The target is a PknH-like extracellular domain-containing protein from Mycobacteriaceae.

Target sequence: MGPVESQPLGGDVQPPHCTGAWGPGYRATYDGTGFTGMAIGVLAQGQAHRIAQSVLAFPDPAAAQRIYDKLIGDWNACQNTHAVFSFQGASTEIDIKTPRPIGDINTLMLVPTTSPVPGQQCERGMALRGNVIVDVRVCSPTVGSAGYSITRAIADKVR

Starting nanobody binder, numbered sequentially along the chain: QVQLQESGGGLVQPGGSLRLSCAASGRTAIIFIDGWFRQAPGKGREFVASIINVGGLTDYTDSVKGRFTISRDNAKNTMYLQMNNLKPEDTATYYCARNEDFLSGGKPGEYAHWGQGTQVTVSS

Backbone model:
Amino acid sequence: MGPVESQPLGGDVQPPHCTGAWGPGYRATYDGTGFTGMAIGVLAQGQAHRIAQSVLAFPDPAAAQRIYDKLIGDWNACQNTHAVFSFQGASTEIDIKTPRPIGDINTLMLVPTTSPVPGQQCERGMALRGNVIVDVRVCSPTVGSAGYSITRAIADKVR
Amino acid sequence: QVQLQESGGGLVQPGGSLRLSCAASGRTAIIFIDGWFRQAPGKGREFVASIINVGGLTDYTDSVKGRFTISRDNAKNTMYLQMNNLKPEDTATYYCARNEDFLSGGKPGEYAHWGQGTQVTVSS
């Protein structure tokens, strides 16, 4: 058996090619990509702050690079798009902003426009390290660059 | 596994200040939430404040907002709770705790690691 495996997150994003932009670890994003291990974690701090973090291992660095490039391309194709996430009869509407690379970490801001948390914003971070993709979303009304910072902290430990 | 140890409790007059510390040692997650909880005699344990070790996000229970400040010194692996304008209602045993996700062997949403507690008494 490979690394510890968490169940991929459920739900659907419309349009479907924007699924990887909303959050890490979705089945529609990573099924069929050839990953050999996946770990997904969620931390919650009160009602307003959420961290979703994931690490995906691939058979070799070339496989990880190909999937990483595809996912970043999907972010670019979805920029400035309004998307709808649906899960178990509930939905969230999301404004996808423009991707922004910061060094070797790619970031993307999202605004969940139907969130009950006033001023909620989310920052995605994605990084590639060898055969591993680090994939993060941090949501908070005061998110700042926490998505970048958490992505970097994880990526620095993965190598 | 991580071990947590509180210090800095004591007896203080209403309106006074104390600073609690929580020193962590042992193996630790990359990303975690450290929290302060308190328990008065005969009451349940209640959330006071929390901080995520990276990114600086904090949360407070309403009754302490504006009076208490949580912070971390990551180089010392130590969390602090600065408590100002203390009231008799703040009298409790204060515990630090750490919530780690499964990437580091934790369970989602659970504070699995706890200190032994430090007493804070606010008395006129």
């Amino acid at each position: 058996m490979g690394p510890v495996e968490s169940q991929p997150l459920g739900g659907d994003v419309q349009p479907p090619h924007c699924t990887g932009a909303w959050g890490p670890g979705y089945r529609a994003t990573y099924d069929g990509t050839g990953f050999t291990g996946m770990a997904i974690g969620v931390l919650a701090q009160g009602q307003a702050h959420r961290i979703a973090q994931s690490v995906l291992a691939f058979p070799d660095p070339a496989a990880a690079q190909r999937i990483y490039d595809k996912l970043i391309g999907d972010w670019n194709a979805c920029q400035n798009t309004h998307a709808v996430f649906s899960f178990q009869g509930a939905s969230t509407e999301i404004d996808i902003k423009t991707p922004r690379p910061i060094g070797d970490i790619n970031t993307l801001m999202l605004v969940p426009t139907t969130s009950p948390v006033p001023g909620q914003q989310c920052e995605r971070g994605m990084a590639l390290r060898g055969n591993v993709i680090v994939d993060v979303r941090v949501c908070s009304p005061t998110v700042g660059s926490a998505g970048y910072s958490i992505t970097r902290a994880i990526a620095d430990k993965v190598r | 596994q991580v071990q947590l140890q509180e210090s800095g409790g004591g007896l203080v007059q209403p309106g006074g200040s104390l600073r609690l510390s929580c020193a962590a040692s042992g193996r630790t997650a990359i990303i975690f939430i450290d929290g302060w909880f308190r328990q008065a005699p005969g009451k349940g344990r209640e959330f006071v404040a929390s901080i995520i070790n990276v990114g600086g996000l904090t949360d407070y229970t309403d009754s302490v907002k504006g009076r208490f400040t949580i912070s971390r010194d990551n180089a010392k692996n130590t969390m602090y709770l600065q408590m100002n304008n203390l009231k008799p209602e703040d009298t409790a045993t204060y515990y630090c705790a750490r919530n780690e996700d499964f990437l580091s062997g934790g369970k989602p949403g659970e504070y699995a690691h706890w200190g032994q507690g430090t007493q804070v008494t606010v008395s006129s």

Every structure and binding effect described here is computed, and none has been measured.

## Phe32 and Leu57

Problem: The binder's Phe32, in CDR1, grazes the target's Leu43, while Leu57, in CDR2, packs against the target's His49 and Ser140. What happens with tyrosine in place of Phe32 and threonine in place of Leu57?

Solution: The mutant is far less likely to bind, by the model, and has no reliable pose. Shorter, polar threonine may lose leucine's packing, but the two swaps cannot be separated here. The starting sequence remains the working design.

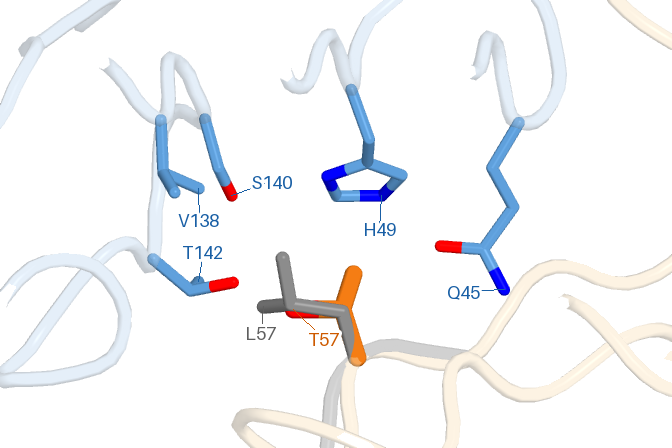
Threonine in place of Leu57, laid onto the earlier pose near the target's His49 and Ser140, with the old side chain gray, the new one orange and target residues blue. Dashes in these pictures mark polar contacts in a single prediction; the description keeps to bonds found in a majority of the models.

## Proline at 57

Problem: The binder's Leu57 rests on the target's His49 and Ser140. Can proline in place of Leu57 do that job?

Solution: This swap is expected to hurt, and the model finds no convincing pose. Proline is nonpolar, but it reaches less far and restricts the backbone, either of which could matter. Leucine stays.

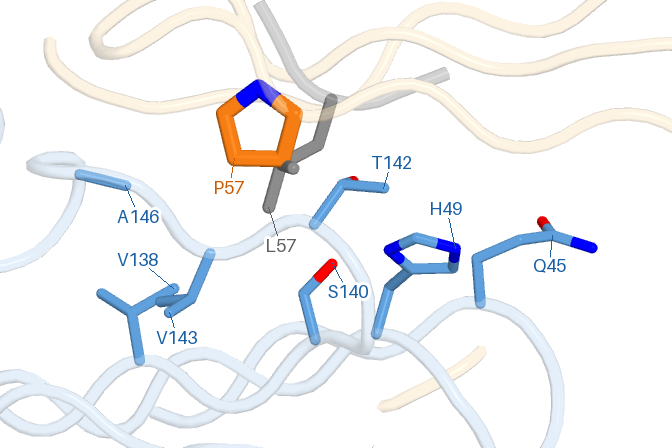
Proline in place of Leu57, near the target's His49, Ser140 and Val143.

## Gly109

Problem: In the binder's CDR3, Gly109 just brushes the target's Val42. What does tryptophan in place of Gly109 do?

Solution: It is predicted to destabilize the complex severely, leaving no dependable pose. The loop may need glycine's flexibility or lack room for a large ring. Glycine is kept.

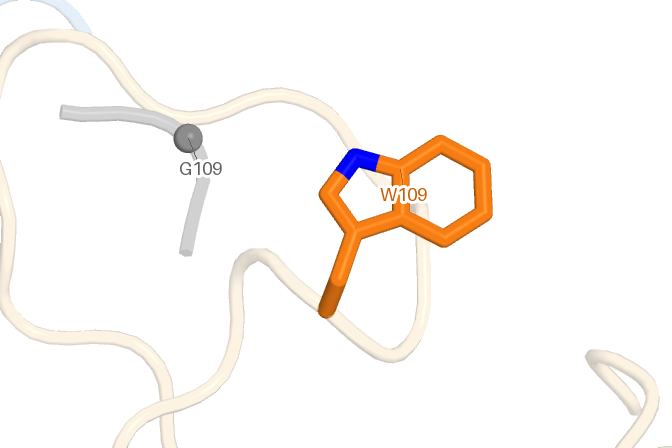
Tryptophan in place of Gly109, laid onto the earlier pose, with no target residue close enough to draw.

## Asp101

Problem: The binder's Asp101, in CDR3, packs against the target's Gly41 and Leu43 and hydrogen-bonds to its Gln53. How does serine in place of Asp101 fare?

Solution: The prediction is essentially unchanged. Serine only skims those target residues and Val42, while the binder's Leu57 gains contact with the target's Val143. Aspartate's charge and hydrogen bond seem to add little overall. The working design stays as it is.

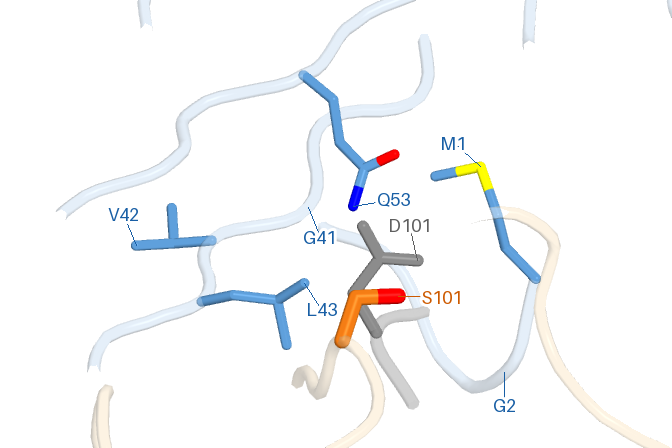
Serine in place of Asp101, near the target's Gly41, Leu43 and Gln53.

## Ile51

Problem: The binder's Ile51, in CDR2, has no consistent contact with the target. What follows from tryptophan in place of Ile51?

Solution: The mutant comes out far behind in the prediction, without a trustworthy pose, and is dropped. Contacts do not explain this. The position often faces a nanobody's core, so extra bulk might distort the loop.

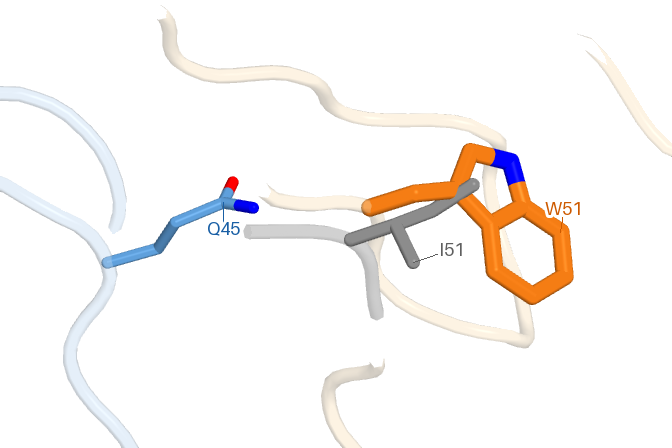
Tryptophan in place of the binder's Ile51, with the target's Gln45.

## Glutamine at 57

Problem: Return to the binder's Leu57, against the target's His49 and Ser140. What about glutamine in place of Leu57?

Solution: Predicted binding falls sharply, and no pose is convincing. Glutamine has enough reach, so its polar amide is probably a poor substitute for leucine's hydrocarbon tip. Leucine again stays.

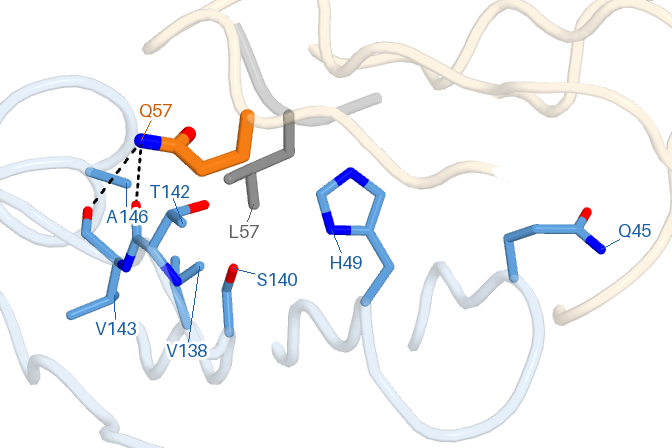
Glutamine in place of Leu57, near the target's His49, Val138 and Ser140.

## Gly55 and Leu57

Problem: In the binder's CDR2, Gly55 lightly touches the target's Ala146, and Leu57 lies on the target's His49 and Ser140. What comes of lysine in place of Gly55 together with proline in place of Leu57?

Solution: The pair is expected to hurt badly and yields no reliable pose, so neither is kept. Proline alone did less harm, which suggests that lysine adds a cost, perhaps by crowding the turn.

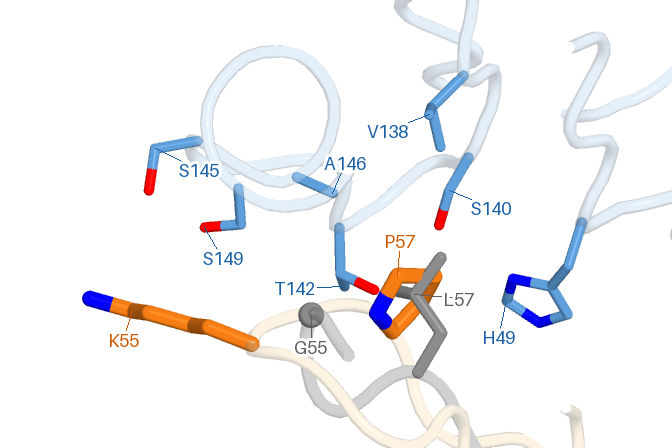
Lysine in place of Gly55 and proline in place of Leu57, near the target's His49, Ser140 and Ala146.

## Asp101 and Leu103

Problem: In the binder's CDR3, Asp101 contacts the target's Gly41, Leu43 and Gln53, and Leu103 packs on the target's Ala39 and Gln53. What do proline in place of Asp101 and phenylalanine in place of Leu103 do?

Solution: Together they are predicted to stabilize the complex greatly, and this mutant becomes the working design. Pro101 packs on the target's Leu43 and Gln53, and Phe103 on its Ile40 and Gly41. The binder's Asn99 and Phe102 gain hydrogen bonds to the backbone of the target's Ala44 and Val42, respectively.

Proline may hold the loop alongside this strand while the aromatic ring covers the surface that glycine leaves open. Neither swap can be credited alone.

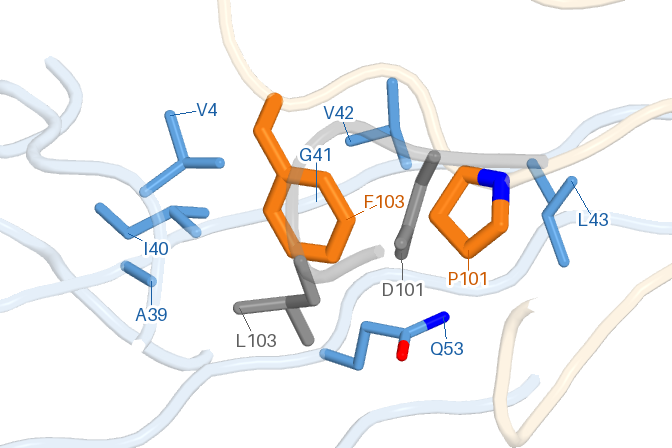
Proline in place of Asp101 and phenylalanine in place of Leu103, along the target's Ala39 to Leu43 and Gln53.

## Pro101 and Tyr111

Problem: The binder's Pro101 sits on the target's Leu43 and Gln53, and Tyr111, also in CDR3, hydrogen-bonds to the target's Gln45. What happens with leucine in place of Pro101 and histidine in place of Tyr111?

Solution: By the model, this mutant is much less likely to bind, and it is set aside. Leu101 keeps proline's partners and adds the target's Val4 and Gly41, but His111 makes no lasting contact. The pose shifts, and the hydrogen bonds to the target's Val42 and Ala44 disappear. Extra packing apparently cannot replace them, though either swap could be responsible.

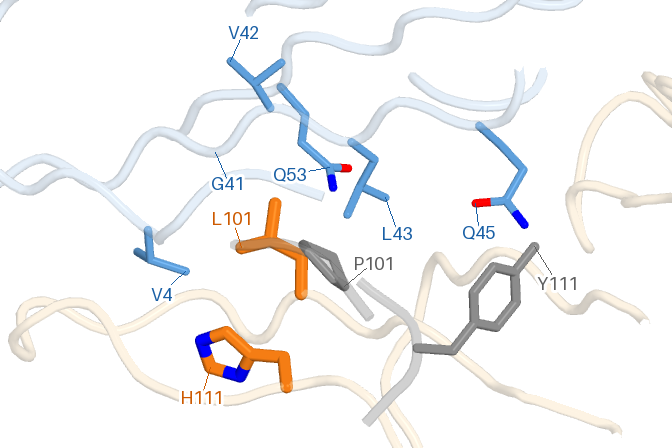
Leucine in place of Pro101 and histidine in place of Tyr111, near the target's Leu43, Gln45 and Gln53.

## Ile52

Problem: The binder's Ile52, in CDR2, packs against the target's Ile51. What is the effect of valine in place of Ile52?

Solution: The mutant comes out ahead in the prediction and becomes the working design. Valine keeps that contact. Elsewhere, the binder's Ile31 gains the target's Gln53 as Pro101 loses it, and the binder's Asp59 moves from the target's His49 to Ala48. A slightly smaller nonpolar side chain may let the surfaces settle together better.

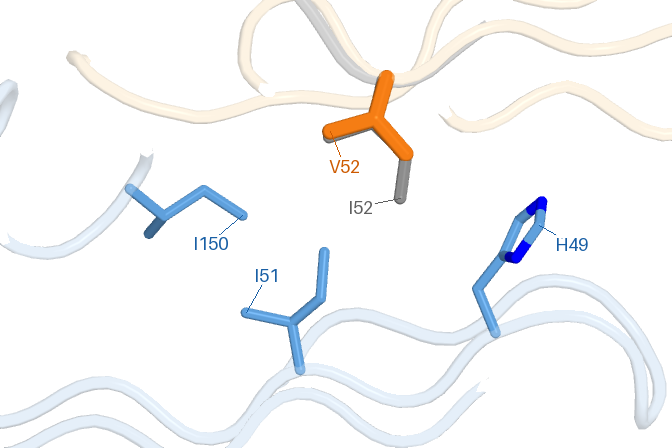
Valine in place of Ile52, near the target's His49, Ile51 and Ile150.

## Asn99

Problem: The binder's Asn99, in CDR3, hydrogen-bonds to the backbone of the target's Ala44. How does lysine in place of Asn99 compare?

Solution: This swap is expected to help, and it is carried forward. Lysine preserves the bond and also packs on the target's Leu43, probably because it combines a hydrocarbon stem with a hydrogen-donating tip. The binder's Gly109 gains a backbone-to-backbone hydrogen bond with the target's Val42, although some packing elsewhere is lost.

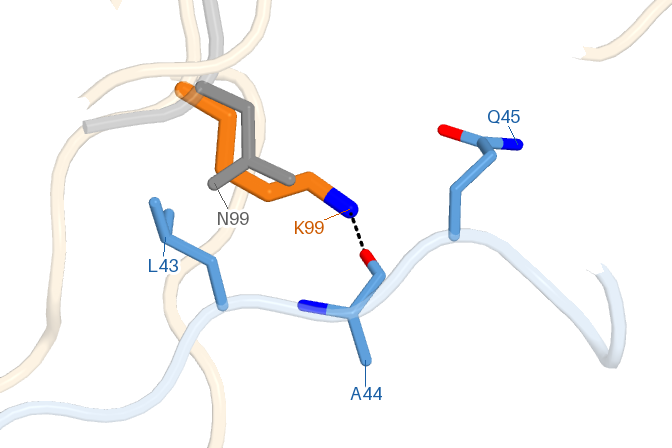
Lysine in place of Asn99, beside the target's Leu43, Ala44 and Gln45.

## Lys99 and Tyr111

Problem: The binder's Lys99 lies on the target's Leu43 and bonds to its Ala44 backbone, while the binder's Tyr111 bonds to the target's Gln45. What about glutamate in place of Lys99 and glutamine in place of Tyr111?

Solution: A large destabilization is predicted, so both are discarded. Glu99 still packs on Leu43, but both hydrogen bonds vanish, as does the one between the binder's Gly109 and the target's Val42. Unlike asparagine or lysine, charged glutamate cannot donate a hydrogen bond, and glutamine may lack tyrosine's reach. Their separate shares are unknown.

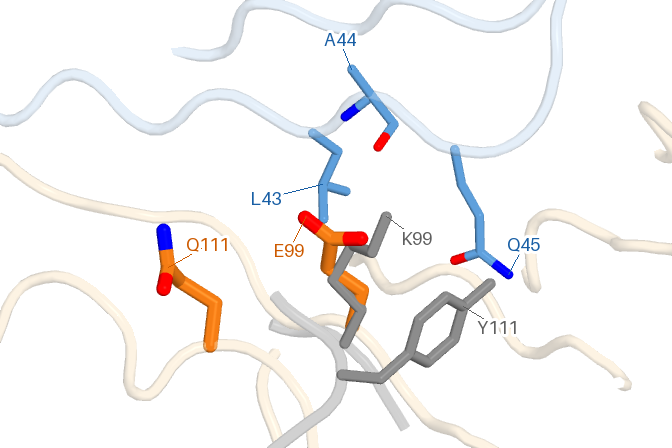
Glutamate in place of Lys99 and glutamine in place of Tyr111, near the target's Leu43, Ala44 and Gln45.

## Phenylalanine at 57

Problem: The binder's Leu57 now packs on the target's His49, Val143 and Ala146. What does phenylalanine in place of Leu57 bring?

Solution: The mutant falls behind in the prediction, and leucine stays. Phe57 retains those partners, adds the target's Val138 and Ser140, and forms a backbone hydrogen bond to its Gln45. Meanwhile, the binder's Phe47 and Ser50 stop packing on Gln45, and Val52 leaves the target's His49. The ring may displace its neighbors, though the contacts alone do not settle it.

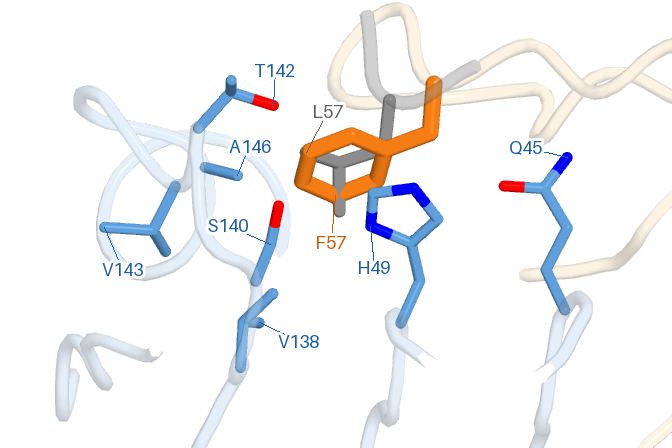
Phenylalanine in place of Leu57, among the target's His49, Val138, Ser140, Val143 and Ala146.

## Pro101 and Phe103

Problem: The binder's Pro101 covers the target's Gly41, Leu43 and Gln53, and Phe103 covers its Ala39, Ile40 and Gly41. What results from lysine in place of Pro101 and leucine in place of Phe103?

Solution: The model makes binding less likely, so the working design stands. Lys101 only grazes the target's Leu43, and Leu103 has no persistent contact. Losing the two rings probably loosens CDR3's fit to the strand, without showing which matters more.

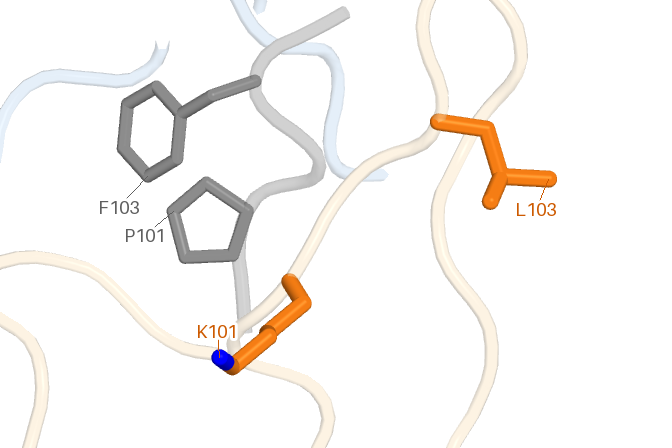
Lysine in place of Pro101 and leucine in place of Phe103, with the old binder laid onto the new pose and no target residue close enough to draw.

## Ile33

Problem: The binder's Ile33, in CDR1, packs against the target's Leu43. What happens with valine in place of Ile33?

Solution: The swap is expected to hurt, and isoleucine is retained. Valine still touches Leu43, but the binder's Val52 and Leu57 lose the target's His49, and its Phe47 loses the target's Gln45, despite new hydrogen bonds to Gln45. Isoleucine's extra carbon may support the surrounding packing.

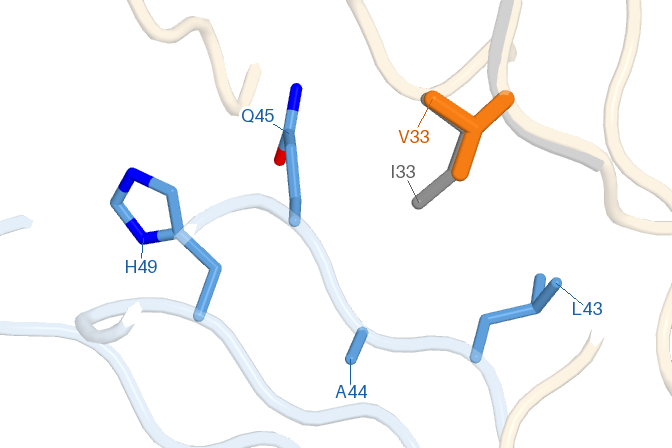
Valine in place of Ile33, near the target's Leu43, Gln45 and His49.

## Ile31 and Val52

Problem: The binder's Ile31, in CDR1, contacts the target's Leu43, Gln53, Ile150 and Ile154, while Val52 contacts the target's His49 and Ile51. How do glycine in place of Ile31 and glutamate in place of Val52 fare?

Solution: They are predicted to destabilize the complex heavily, with no credible pose, and are dropped. Glycine removes a nonpolar side chain, and glutamate puts charge against a largely nonpolar patch. Either could account for the loss.

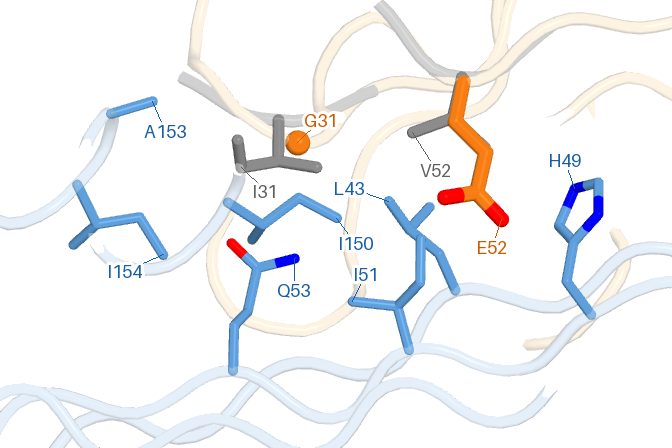
Glycine in place of Ile31 and glutamate in place of Val52, laid onto the earlier pose near the target's Leu43, Ile51, Ile150 and Ile154.

## Phe32 and Gly105

Problem: The binder's Phe32 brushes the target's Leu43, and Gly105, in CDR3, brushes the target's Leu9. What do tyrosine in place of Phe32 and leucine in place of Gly105 do?

Solution: The prediction comes out about level, and neither is adopted. Tyr32 still only skims Leu43, and Leu105 finds no stable contact, so both sites seem peripheral. This hints that threonine at 57 caused the first mutant's loss, although the surrounding sequence has since changed.

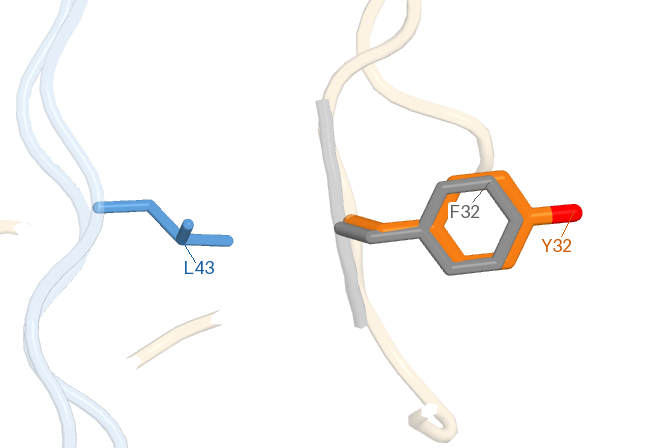
Tyrosine in place of Phe32, beside the target's Leu43.

## What the target wants

The best design has valine in place of Ile52, lysine in place of Asn99, proline in place of Asp101 and phenylalanine in place of Leu103. It comes out far ahead of the start in the prediction, with a confidently modelled interface.

Final binder: QVQLQESGGGLVQPGGSLRLSCAASGRTAIIFIDGWFRQAPGKGREFVASIVNVGGLTDYTDSVKGRFTISRDNAKNTMYLQMNNLKPEDTATYYCARKEPFFSGGKPGEYAHWGQGTQVTVSS

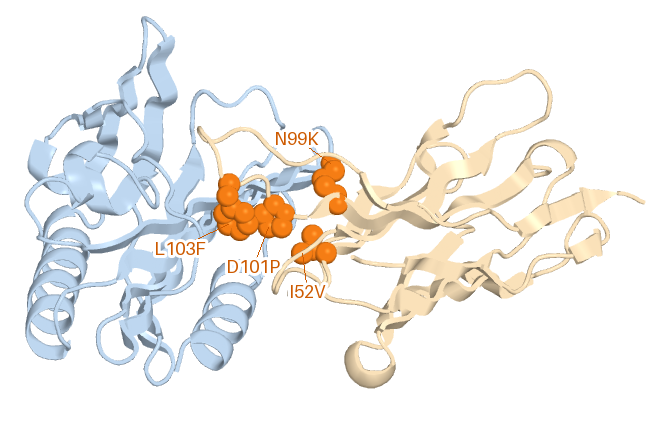
The final complex, with the target pale blue, the binder pale orange and the side chains that differ from the start as orange spheres.

The predictions favor a CDR3 that follows the target's strand from Ala39 to Gln45. On the binder, that means proline at 101 paired with aromatic phenylalanine at 103, a long hydrogen-bond donor at 99, glycine at 109, and tyrosine at 111 reaching the target's Gln45.

They also favor closely sized aliphatic side chains in the other loops. The binder's Ile30, Ile31 and Val54 cover the target's helix from Ser149 to Lys157, and Ile33 rests on the target's Leu43. The binder's Val52 and Leu57 both meet the target's His49, with valine preferred to isoleucine at 52 and leucine to everything tried at 57.

On the binder, the predictions argue against polar residues, proline or phenylalanine at 57, tryptophan at 51 or 109, and valine at 33. Glutamate at 52 or 99, glycine at 31 and replacing Tyr111 also look unfavorable, though each appears only in paired swaps.